# Side-chain swaps in an antibody against a DUF951 protein

The target is a small DUF951 domain-containing protein from Chloroflexota, and the binder is an antibody Fv, a pair of heavy and light variable domains.

Target sequence: MTQLDIQVDDVVHLRKQHPCGGWQWRVFRIGADIGIVCLTCHRRLMLPRHKFRKAIKTIEHRRSAQPENGDSLLLSESSTSGNP

Starting design: VH: QVQLVQSGAEVKKPGASVKVSCKASGYTFTSYAIHWVRQAPGQGLEWMGYINPGNGNTKYAQNFQDRVTMTRDTSISTAYMELSRLRSDDTAVYYCARLNIPSNEEDKRDYWGQGTTVTVSS VL: DIVMSQSPSSLSASVGDRVTITCKSSQSIYSDLDEENALAWYQQKPGKSPKLLIYWASTRASGVPDRFSGSGSGTDFTLTISSLQPEDFATYYCQQMYSGITFGQGTKLEIK

Modelled complex:
Amino acid sequence: MTQLDIQVDDVVHLRKQHPCGGWQWRVFRIGADIGIVCLTCHRRLMLPRHKFRKAIKTIEHRRSAQPENGDSLLLSESSTSGNP
Amino acid sequence: QVQLVQSGAEVKKPGASVKVSCKASGYTFTSYAIHWVRQAPGQGLEWMGYINPGNGNTKYAQNFQDRVTMTRDTSISTAYMELSRLRSDDTAVYYCARLNIPSNEEDKRDYWGQGTTVTVSS
Amino acid sequence: DIVMSQSPSSLSASVGDRVTITCKSSQSIYSDLDEENALAWYQQKPGKSPKLLIYWASTRASGVPDRFSGSGSGTDFTLTISSLQPEDFATYYCQQMYSGITFGQGTKLEIK
């Protein structure tokens, strides 16, 4: 099973357009919940990992550094605790 | 001090086009959508569409889909709205605005341009 | 498109009065992602640009006096001015941001 492969500063495209007209969000926190900020209206949300996983369509990695665990293009199921 | 400053009043004949400019200052232009809203004399507010200045993507209200074009020039922090095939009922004040839902930290308000009066008469 | 219906179209009131303006959407405007209703209220004075009063149905924008409050959910929303001041004469608009943007037709408030 692939694990969730996201980093702080990743840009995600959500499946549903935000009420402000945007759909691109930046990840600003990774922990038990995922923090995202809308790049169009700057609304900040903290989502449980399962809700985040259902909401995203694509992930664009912005940082050059890579996890030592290799790359994952798919999200894993339920989150485990962990803080950035 | 966020400001949106629009171009001056225009008088047009039916069938012509008008292009209104909106110069932004006091914030990062590419980070916020610019919306266009018009108001005919004695009437309510009518949303026309928005542009995302970061990538140039637009969304137009259905009523304007075939006549409106929204663009921007990021080098001068300026958005544009062009309305073609003008009719007398396009006479209105045209506003640009940052209608974003405020973030948690700082921007708990909207910002509007001063309005641009466009008069369409034969 | 989501239709926003305001009531009343106009009203007159005295300084100090409590006024209530209602707004009804043709469908729910509750955003599951945001867990909020995507509704805003604007004030527009004659010859001026509109000014945001309330967003997410009940949150006051910066610099908006406490006498302005918003309530409601789903399809039924209310703007209340608890003690009307001379500077409050204006036209008030509700606006949905759930799917595109639609404004209500406006409510003109006149001070006696």

The site centers on a target loop running from K16 to G21 and a second stretch from T40 to L47, with L14, W25 and the helix residue K51 alongside. Every structure and binding outcome here comes from prediction, and nothing has been measured.

Numbering is sequential along each chain. Binder residues are marked heavy or light, and unmarked residues belong to the target. Each variant is built on and compared with the current lead, initially the starting design.

## Heavy S31F and heavy N100F

Problem: Heavy S31 grazes L39, T40 and H42, while heavy N100 just reaches C41. What happens when both become phenylalanine?

Solution: The pair is predicted to destabilize the complex. No reliable pose emerges. The rings may be too bulky, but their separate effects are unknown.

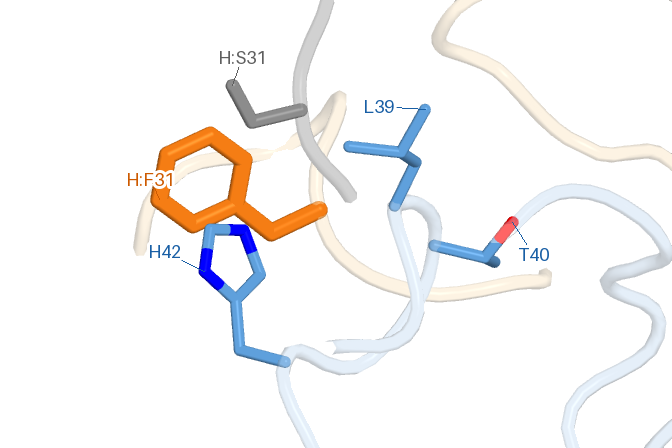
Heavy S31F is shown with the old side chain in gray, the new one in orange, and target L39, T40 and H42 in blue. These views use one predicted model apiece and draw its polar contacts as dashes; only those that persist from model to model count as bonds in the text.

## Heavy N52L

Problem: Heavy N52, in CDR-H2, makes glancing contact with T40. How does leucine, similar in size but nonpolar, compare?

Solution: This swap is predicted to destabilize the complex. The binder's placement becomes uncertain, and the original contact is too faint to explain why.

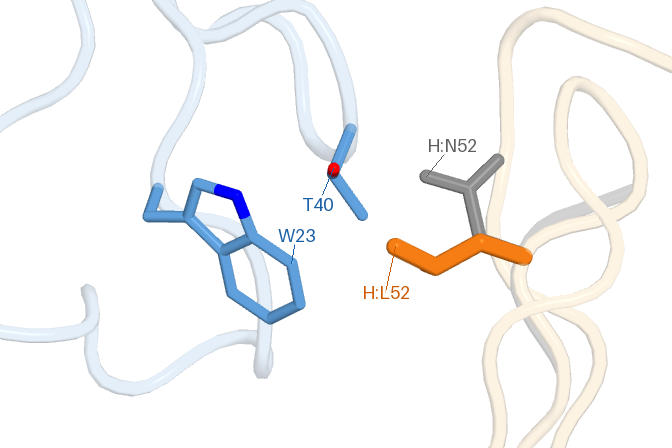
Heavy N52L is overlaid on the earlier pose, beside target W23 and T40.

## Heavy A33L

Problem: The methyl group of heavy A33, in CDR-H1, scarcely reaches T40. What does the longer leucine do here?

Solution: It is predicted to stabilize the complex, and this variant becomes the current lead. Heavy L33 rests against G21 and T40, and light W56 picks up contact with P19. Leucine probably fills space that alanine leaves empty.

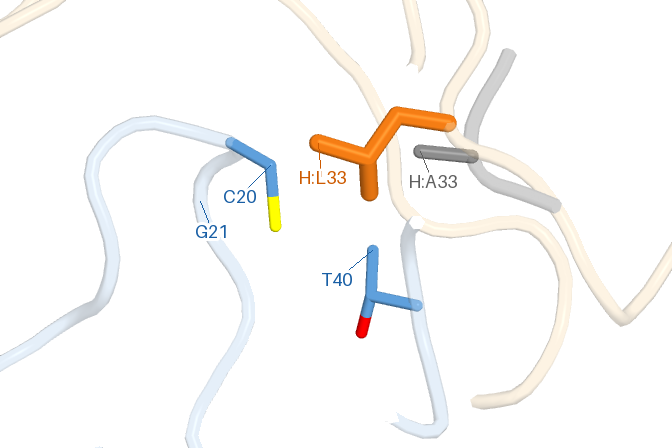
Heavy A33L appears with target C20, G21 and T40.

## Heavy Y50R

Problem: Heavy Y50, in CDR-H2, hydrogen bonds to Q17 and lies against G21. Can arginine, another hydrogen bond donor, take over?

Solution: Arginine is predicted to destabilize the complex greatly, leaving no dependable pose. Glycine exposes the target's backbone, which a flat ring likely covers better than a flexible, charged chain.

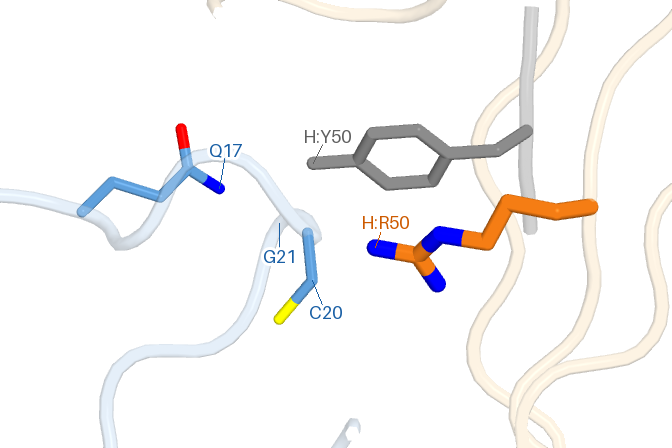
Heavy Y50R is drawn beside target Q17, C20 and G21.

## Light A38Y

Problem: Light A38, in CDR-L1, sits against P19. Aromatic rings often stack on proline, so how does tyrosine fare?

Solution: The swap is predicted to strongly destabilize the complex. The pose is unresolved, but with alanine already touching P19, there is probably too little room for a ring.

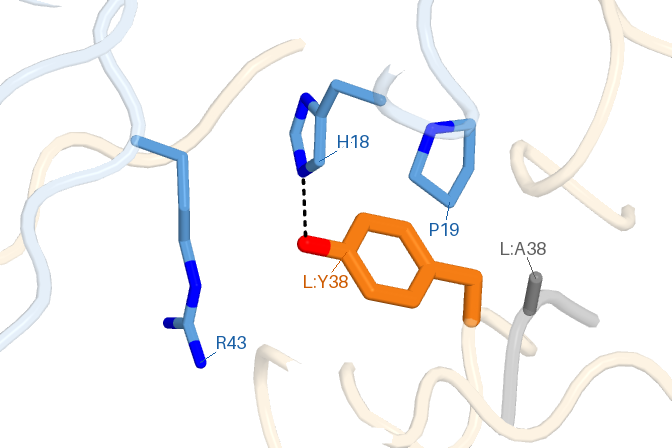
Light A38Y is shown with target H18, P19 and R43.

## Heavy S31F

Problem: Heavy S31 still skims L39, T40 and H42. What does phenylalanine do on its own, with heavy L33 now in place?

Solution: It is predicted to destabilize the complex severely. No trustworthy pose results, though crowding is a plausible cause. In this background, the ring is costly without any help from heavy N100F.

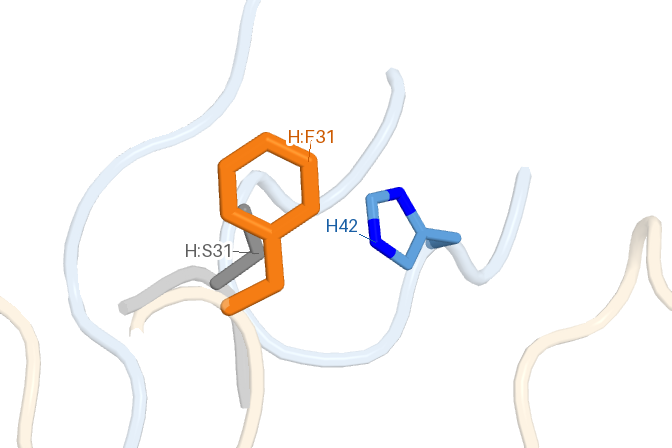
Heavy S31F appears next to target H42.

## Light W56A

Problem: Light W56, in CDR-L2, lies against P19 and R43. What follows from trimming it to alanine?

Solution: The trim is predicted to greatly destabilize the complex, and the binder has no clear placement. Tryptophan offers a broad face to proline and arginine, which a methyl group presumably cannot replace.

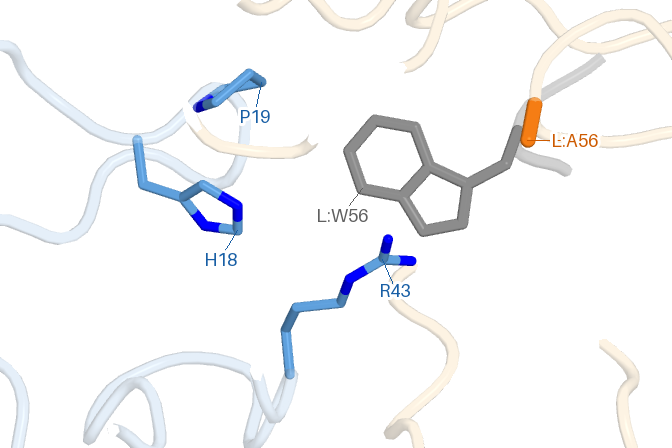
Light W56A is drawn with target H18, P19 and R43.

## Light W56T

Problem: Threonine offers a branched side chain and a hydroxyl. Can it stand in for light W56 against P19 and R43?

Solution: Threonine, too, is predicted to destabilize the complex sharply, with no reliable pose. Together with alanine, it suggests that this position depends on a large, perhaps specifically aromatic, surface.

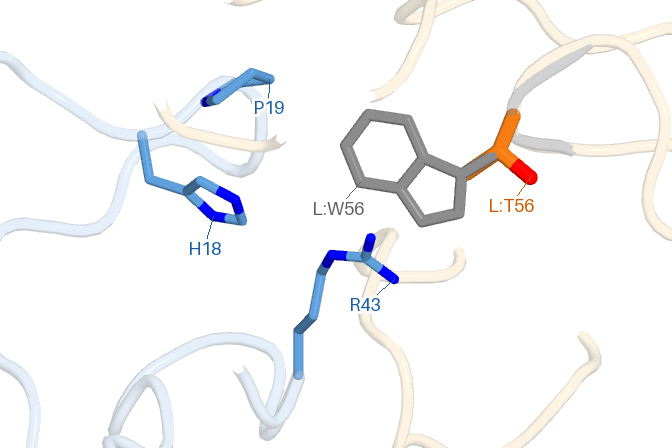
Light W56T is laid onto the earlier pose, near target H18, P19 and R43.

## Light L33W

Problem: Light L33, in CDR-L1, nestles among L14, W25, L45 and L47. How does this hydrophobic patch take to tryptophan?

Solution: The larger residue is predicted to strongly destabilize the complex. Its contacts cannot be assigned with confidence. Leucine likely fills the available space already, so shape matters as well as hydrophobicity.

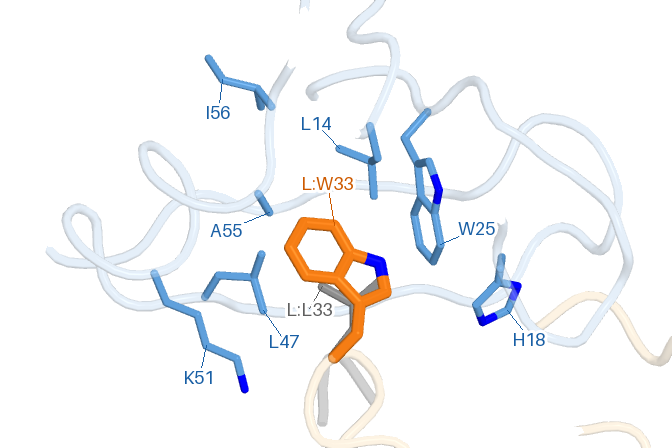
Light L33W is overlaid on the earlier pose, among target residues including L14, W25, L47 and K51.

## Heavy Y50F and light D34L

Problem: Heavy Y50 hydrogen bonds to Q17 and covers G21. Light D34 hydrogen bonds to H18 and lies against R43 in a salt bridge. What if they become phenylalanine and leucine, respectively?

Solution: Together the swaps are predicted to destabilize the complex greatly, and no convincing pose remains. Both remove polar groups that have partners on the target, so either or both could be responsible.

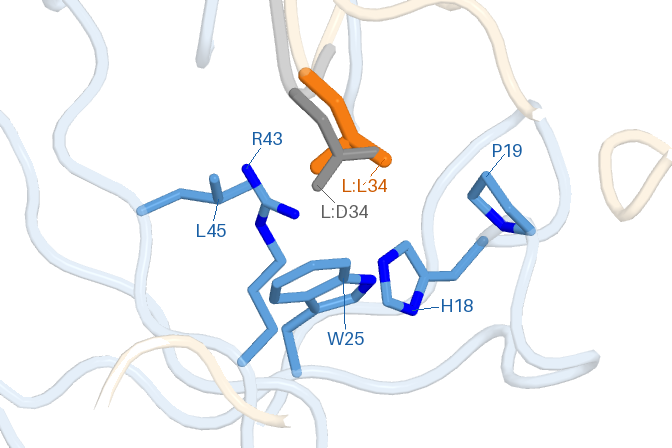
Light D34L is shown with target H18, P19, W25, R43 and L45.

## Light S31P and light W56D

Problem: Light S31 brushes P19, and light W56 contacts P19 and R43. What comes of a rigid proline at the first position and an acidic aspartate at the second?

Solution: This combination is predicted to severely destabilize the complex, leaving the pose in doubt. Given the other swaps at light W56, losing the ring may be explanation enough, although proline's share is unknown.

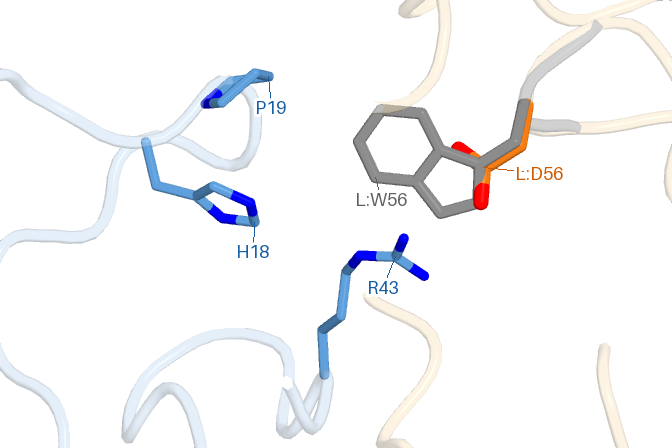
Light W56D is placed on the earlier pose, beside target H18, P19 and R43.

## Heavy S31T

Problem: Heavy S31 lies just within reach of L39, T40 and H42. Does threonine's extra methyl group make a difference?

Solution: Predicted stability is about the same, and the current lead keeps serine. Heavy T31 does settle against H42, so the position seems to tolerate a small addition without rewarding it.

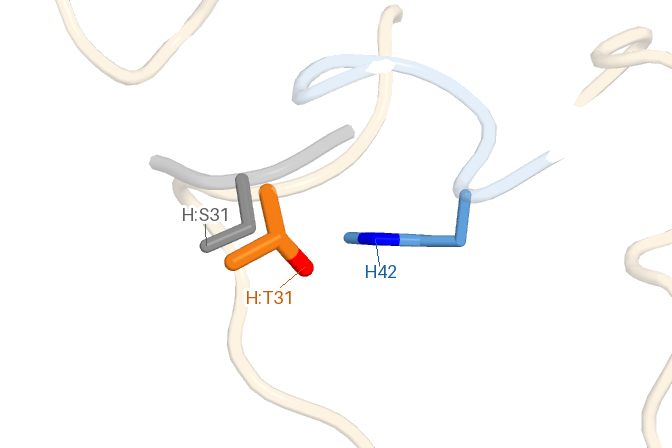
Heavy S31T is drawn beside target H42.

## Heavy L33T

Problem: Heavy L33 rests on G21 and T40. How does the shorter, more polar threonine compare?

Solution: It is predicted to destabilize the complex, so leucine stays. Heavy T33 only grazes C20 and T40. Like alanine, it probably lacks the reach to pack closely.

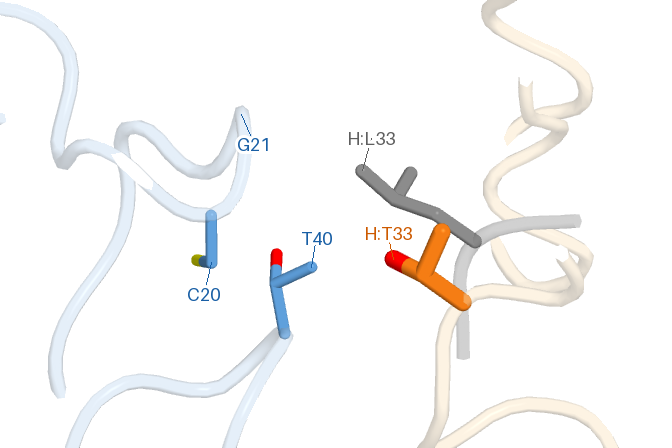
Heavy L33T appears with target C20, G21 and T40.

## Light A38V and light Y98L

Problem: Light A38 sits against P19, which light Y98, in CDR-L3, only brushes in the current lead. What happens with valine at the first position and leucine at the second?

Solution: The pair is predicted to stabilize the complex greatly, and both swaps enter the current lead. Light V38 still presses on P19, while light L98 remains at its fringe. The pose shifts: the backbone of light L33 gains a hydrogen bond to K51, and light W56 loses its packing against P19.

Valine may fit snugly where alanine is small and tyrosine too large. However, the swaps arrive together, so neither can take the credit alone.

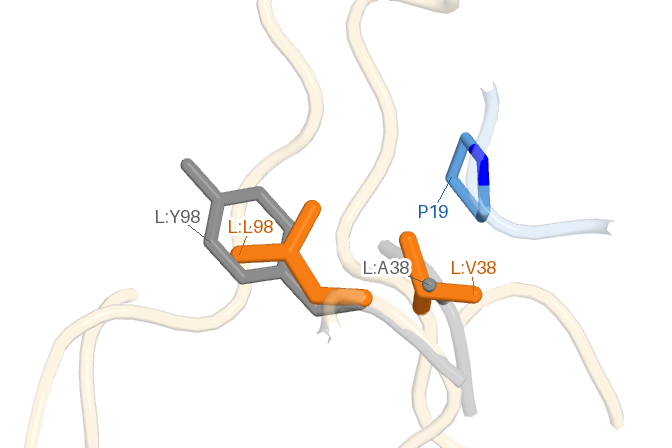
Light A38V and light Y98L are shown with target P19.

## Heavy L33Y and light D34N

Problem: Heavy L33 now leans on T40, while light D34 keeps its hydrogen bond to H18 and salt bridge with R43. How do tyrosine and asparagine, respectively, fare in their places?

Solution: They are predicted to strongly destabilize the complex, with no dependable pose. Asparagine can hydrogen bond but lacks the charge for a salt bridge, and tyrosine may overfill the space by T40. Either could account for the result.

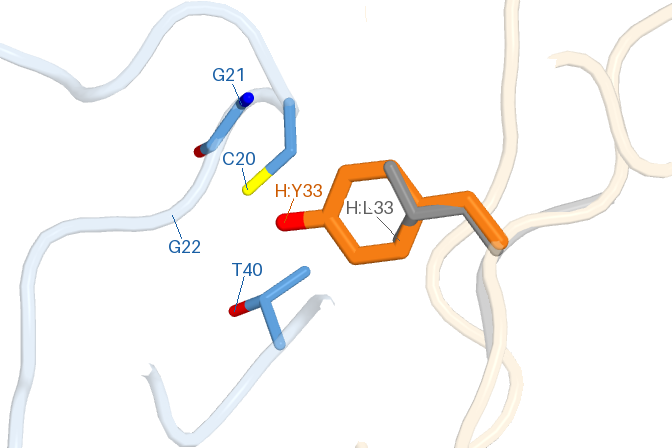
Heavy L33Y is overlaid on the earlier pose, near target C20, G21, G22 and T40.

## Light L33W in the shifted pose

Problem: Light L33 contacts L14, W25, L45 and L47, and its backbone now bonds to K51. Does tryptophan behave differently in this setting?

Solution: Again it is predicted to destabilize the complex greatly, and the binder cannot be placed reliably. The same outcome in two backgrounds supports the idea of a size limit at this patch.

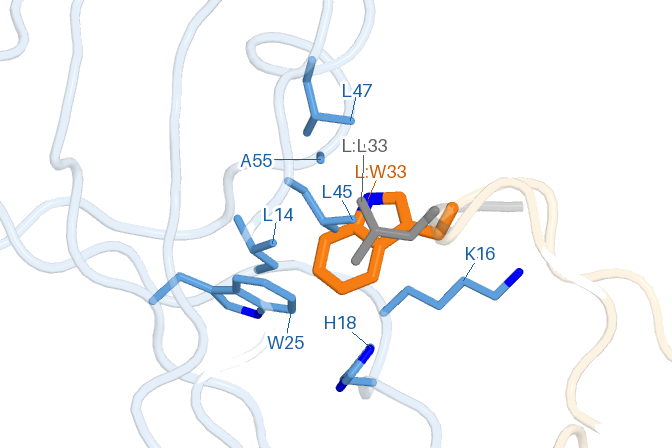
Light L33W is drawn among target residues including L14, W25, L45 and L47.

## Heavy P102F

Problem: Heavy P102, in CDR-H3, has only faint contact with R43. What does phenylalanine do in its place?

Solution: The swap is predicted to stabilize the complex and joins the current lead. Heavy F102 contacts H18, P19, C20, C41 and R43, and its backbone hydrogen bonds to R43. The ring probably helps by spanning both stretches of the site. Replacing proline also frees a backbone NH and loosens the loop, which may allow the new bond.

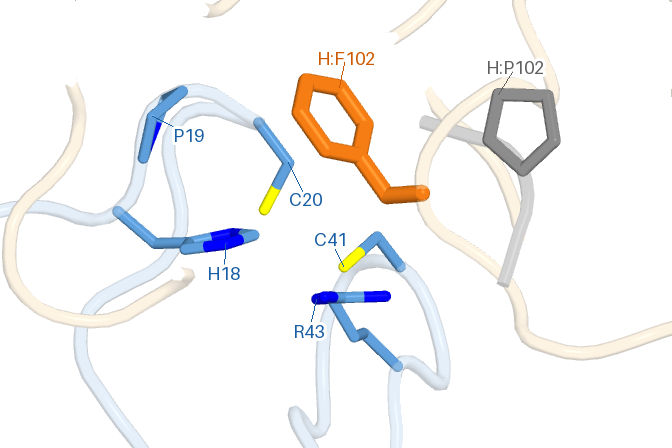
Heavy P102F appears with target H18, P19, C20, C41 and R43.

## Light S31Y

Problem: Light S31, in CDR-L1, has only faint contact with P19. What does tyrosine do there?

Solution: It is predicted to destabilize the complex, so serine stays. Yet light Y31 lies against H18 and P19 and hydrogen bonds to the backbone of Q17, while light D32 gains a salt bridge with K16. These contacts do not explain the outcome; loop strain or the cost of burying polar groups might outweigh them.

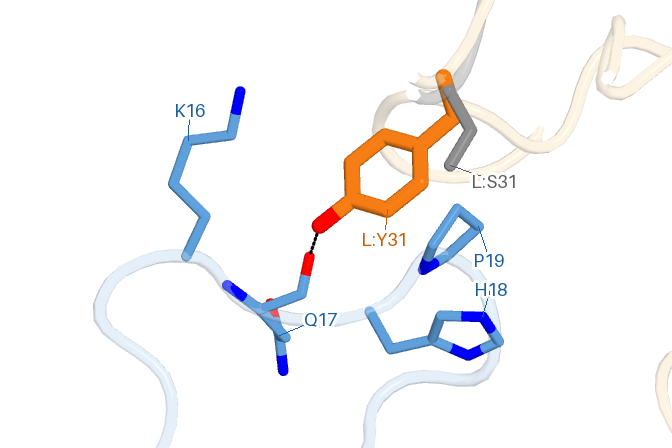
Light S31Y is shown with target K16, Q17, H18 and P19.

## The resulting design

The best design overall carries heavy A33L, heavy P102F, light A38V and light Y98L. Together, these swaps are predicted to greatly stabilize the complex relative to the start, and the interface is modelled with confidence.

Final design: VH: QVQLVQSGAEVKKPGASVKVSCKASGYTFTSYLIHWVRQAPGQGLEWMGYINPGNGNTKYAQNFQDRVTMTRDTSISTAYMELSRLRSDDTAVYYCARLNIFSNEEDKRDYWGQGTTVTVSS VL: DIVMSQSPSSLSASVGDRVTITCKSSQSIYSDLDEENVLAWYQQKPGKSPKLLIYWASTRASGVPDRFSGSGSGTDFTLTISSLQPEDFATYYCQQMLSGITFGQGTKLEIK

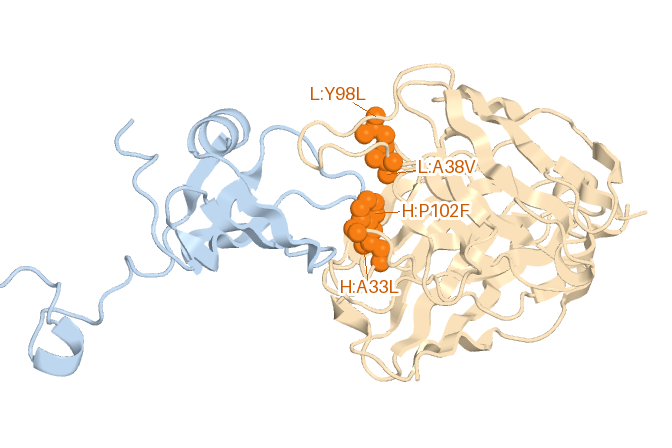
The whole final complex shows the target in pale blue and the binder in pale orange, with side chains that differ from the start as orange spheres.

## What this target wants from a binder

The predictions favor nonpolar side chains sized to their spaces: light L33 on the patch of L14, W25, L45 and L47, heavy L33 against T40, and compact light V38 against P19, though valine is tested only alongside light L98. They favor aromatic faces where there appears to be room, with heavy F102 spanning P19 and C41, light W56 on R43 and heavy Y50 over G21. Heavy Y32 also covers H42, but is never varied.

Acidic residues meet the target's positive charges. Light D34 pairs with R43 and hydrogen bonds to H18, while light E35 pairs with K51. Keeping both looks prudent, although the first is changed only in double swaps and the second not at all.

The predictions disfavor shrinking light W56 or heavy L33, putting arginine at heavy 50 or leucine at heavy 52, and adding the large rings tried at light 33, light 38 or position 31 of either chain. Added bulk appears to pay only where the target has space for it, and extra contacts alone do not guarantee a more stable predicted complex.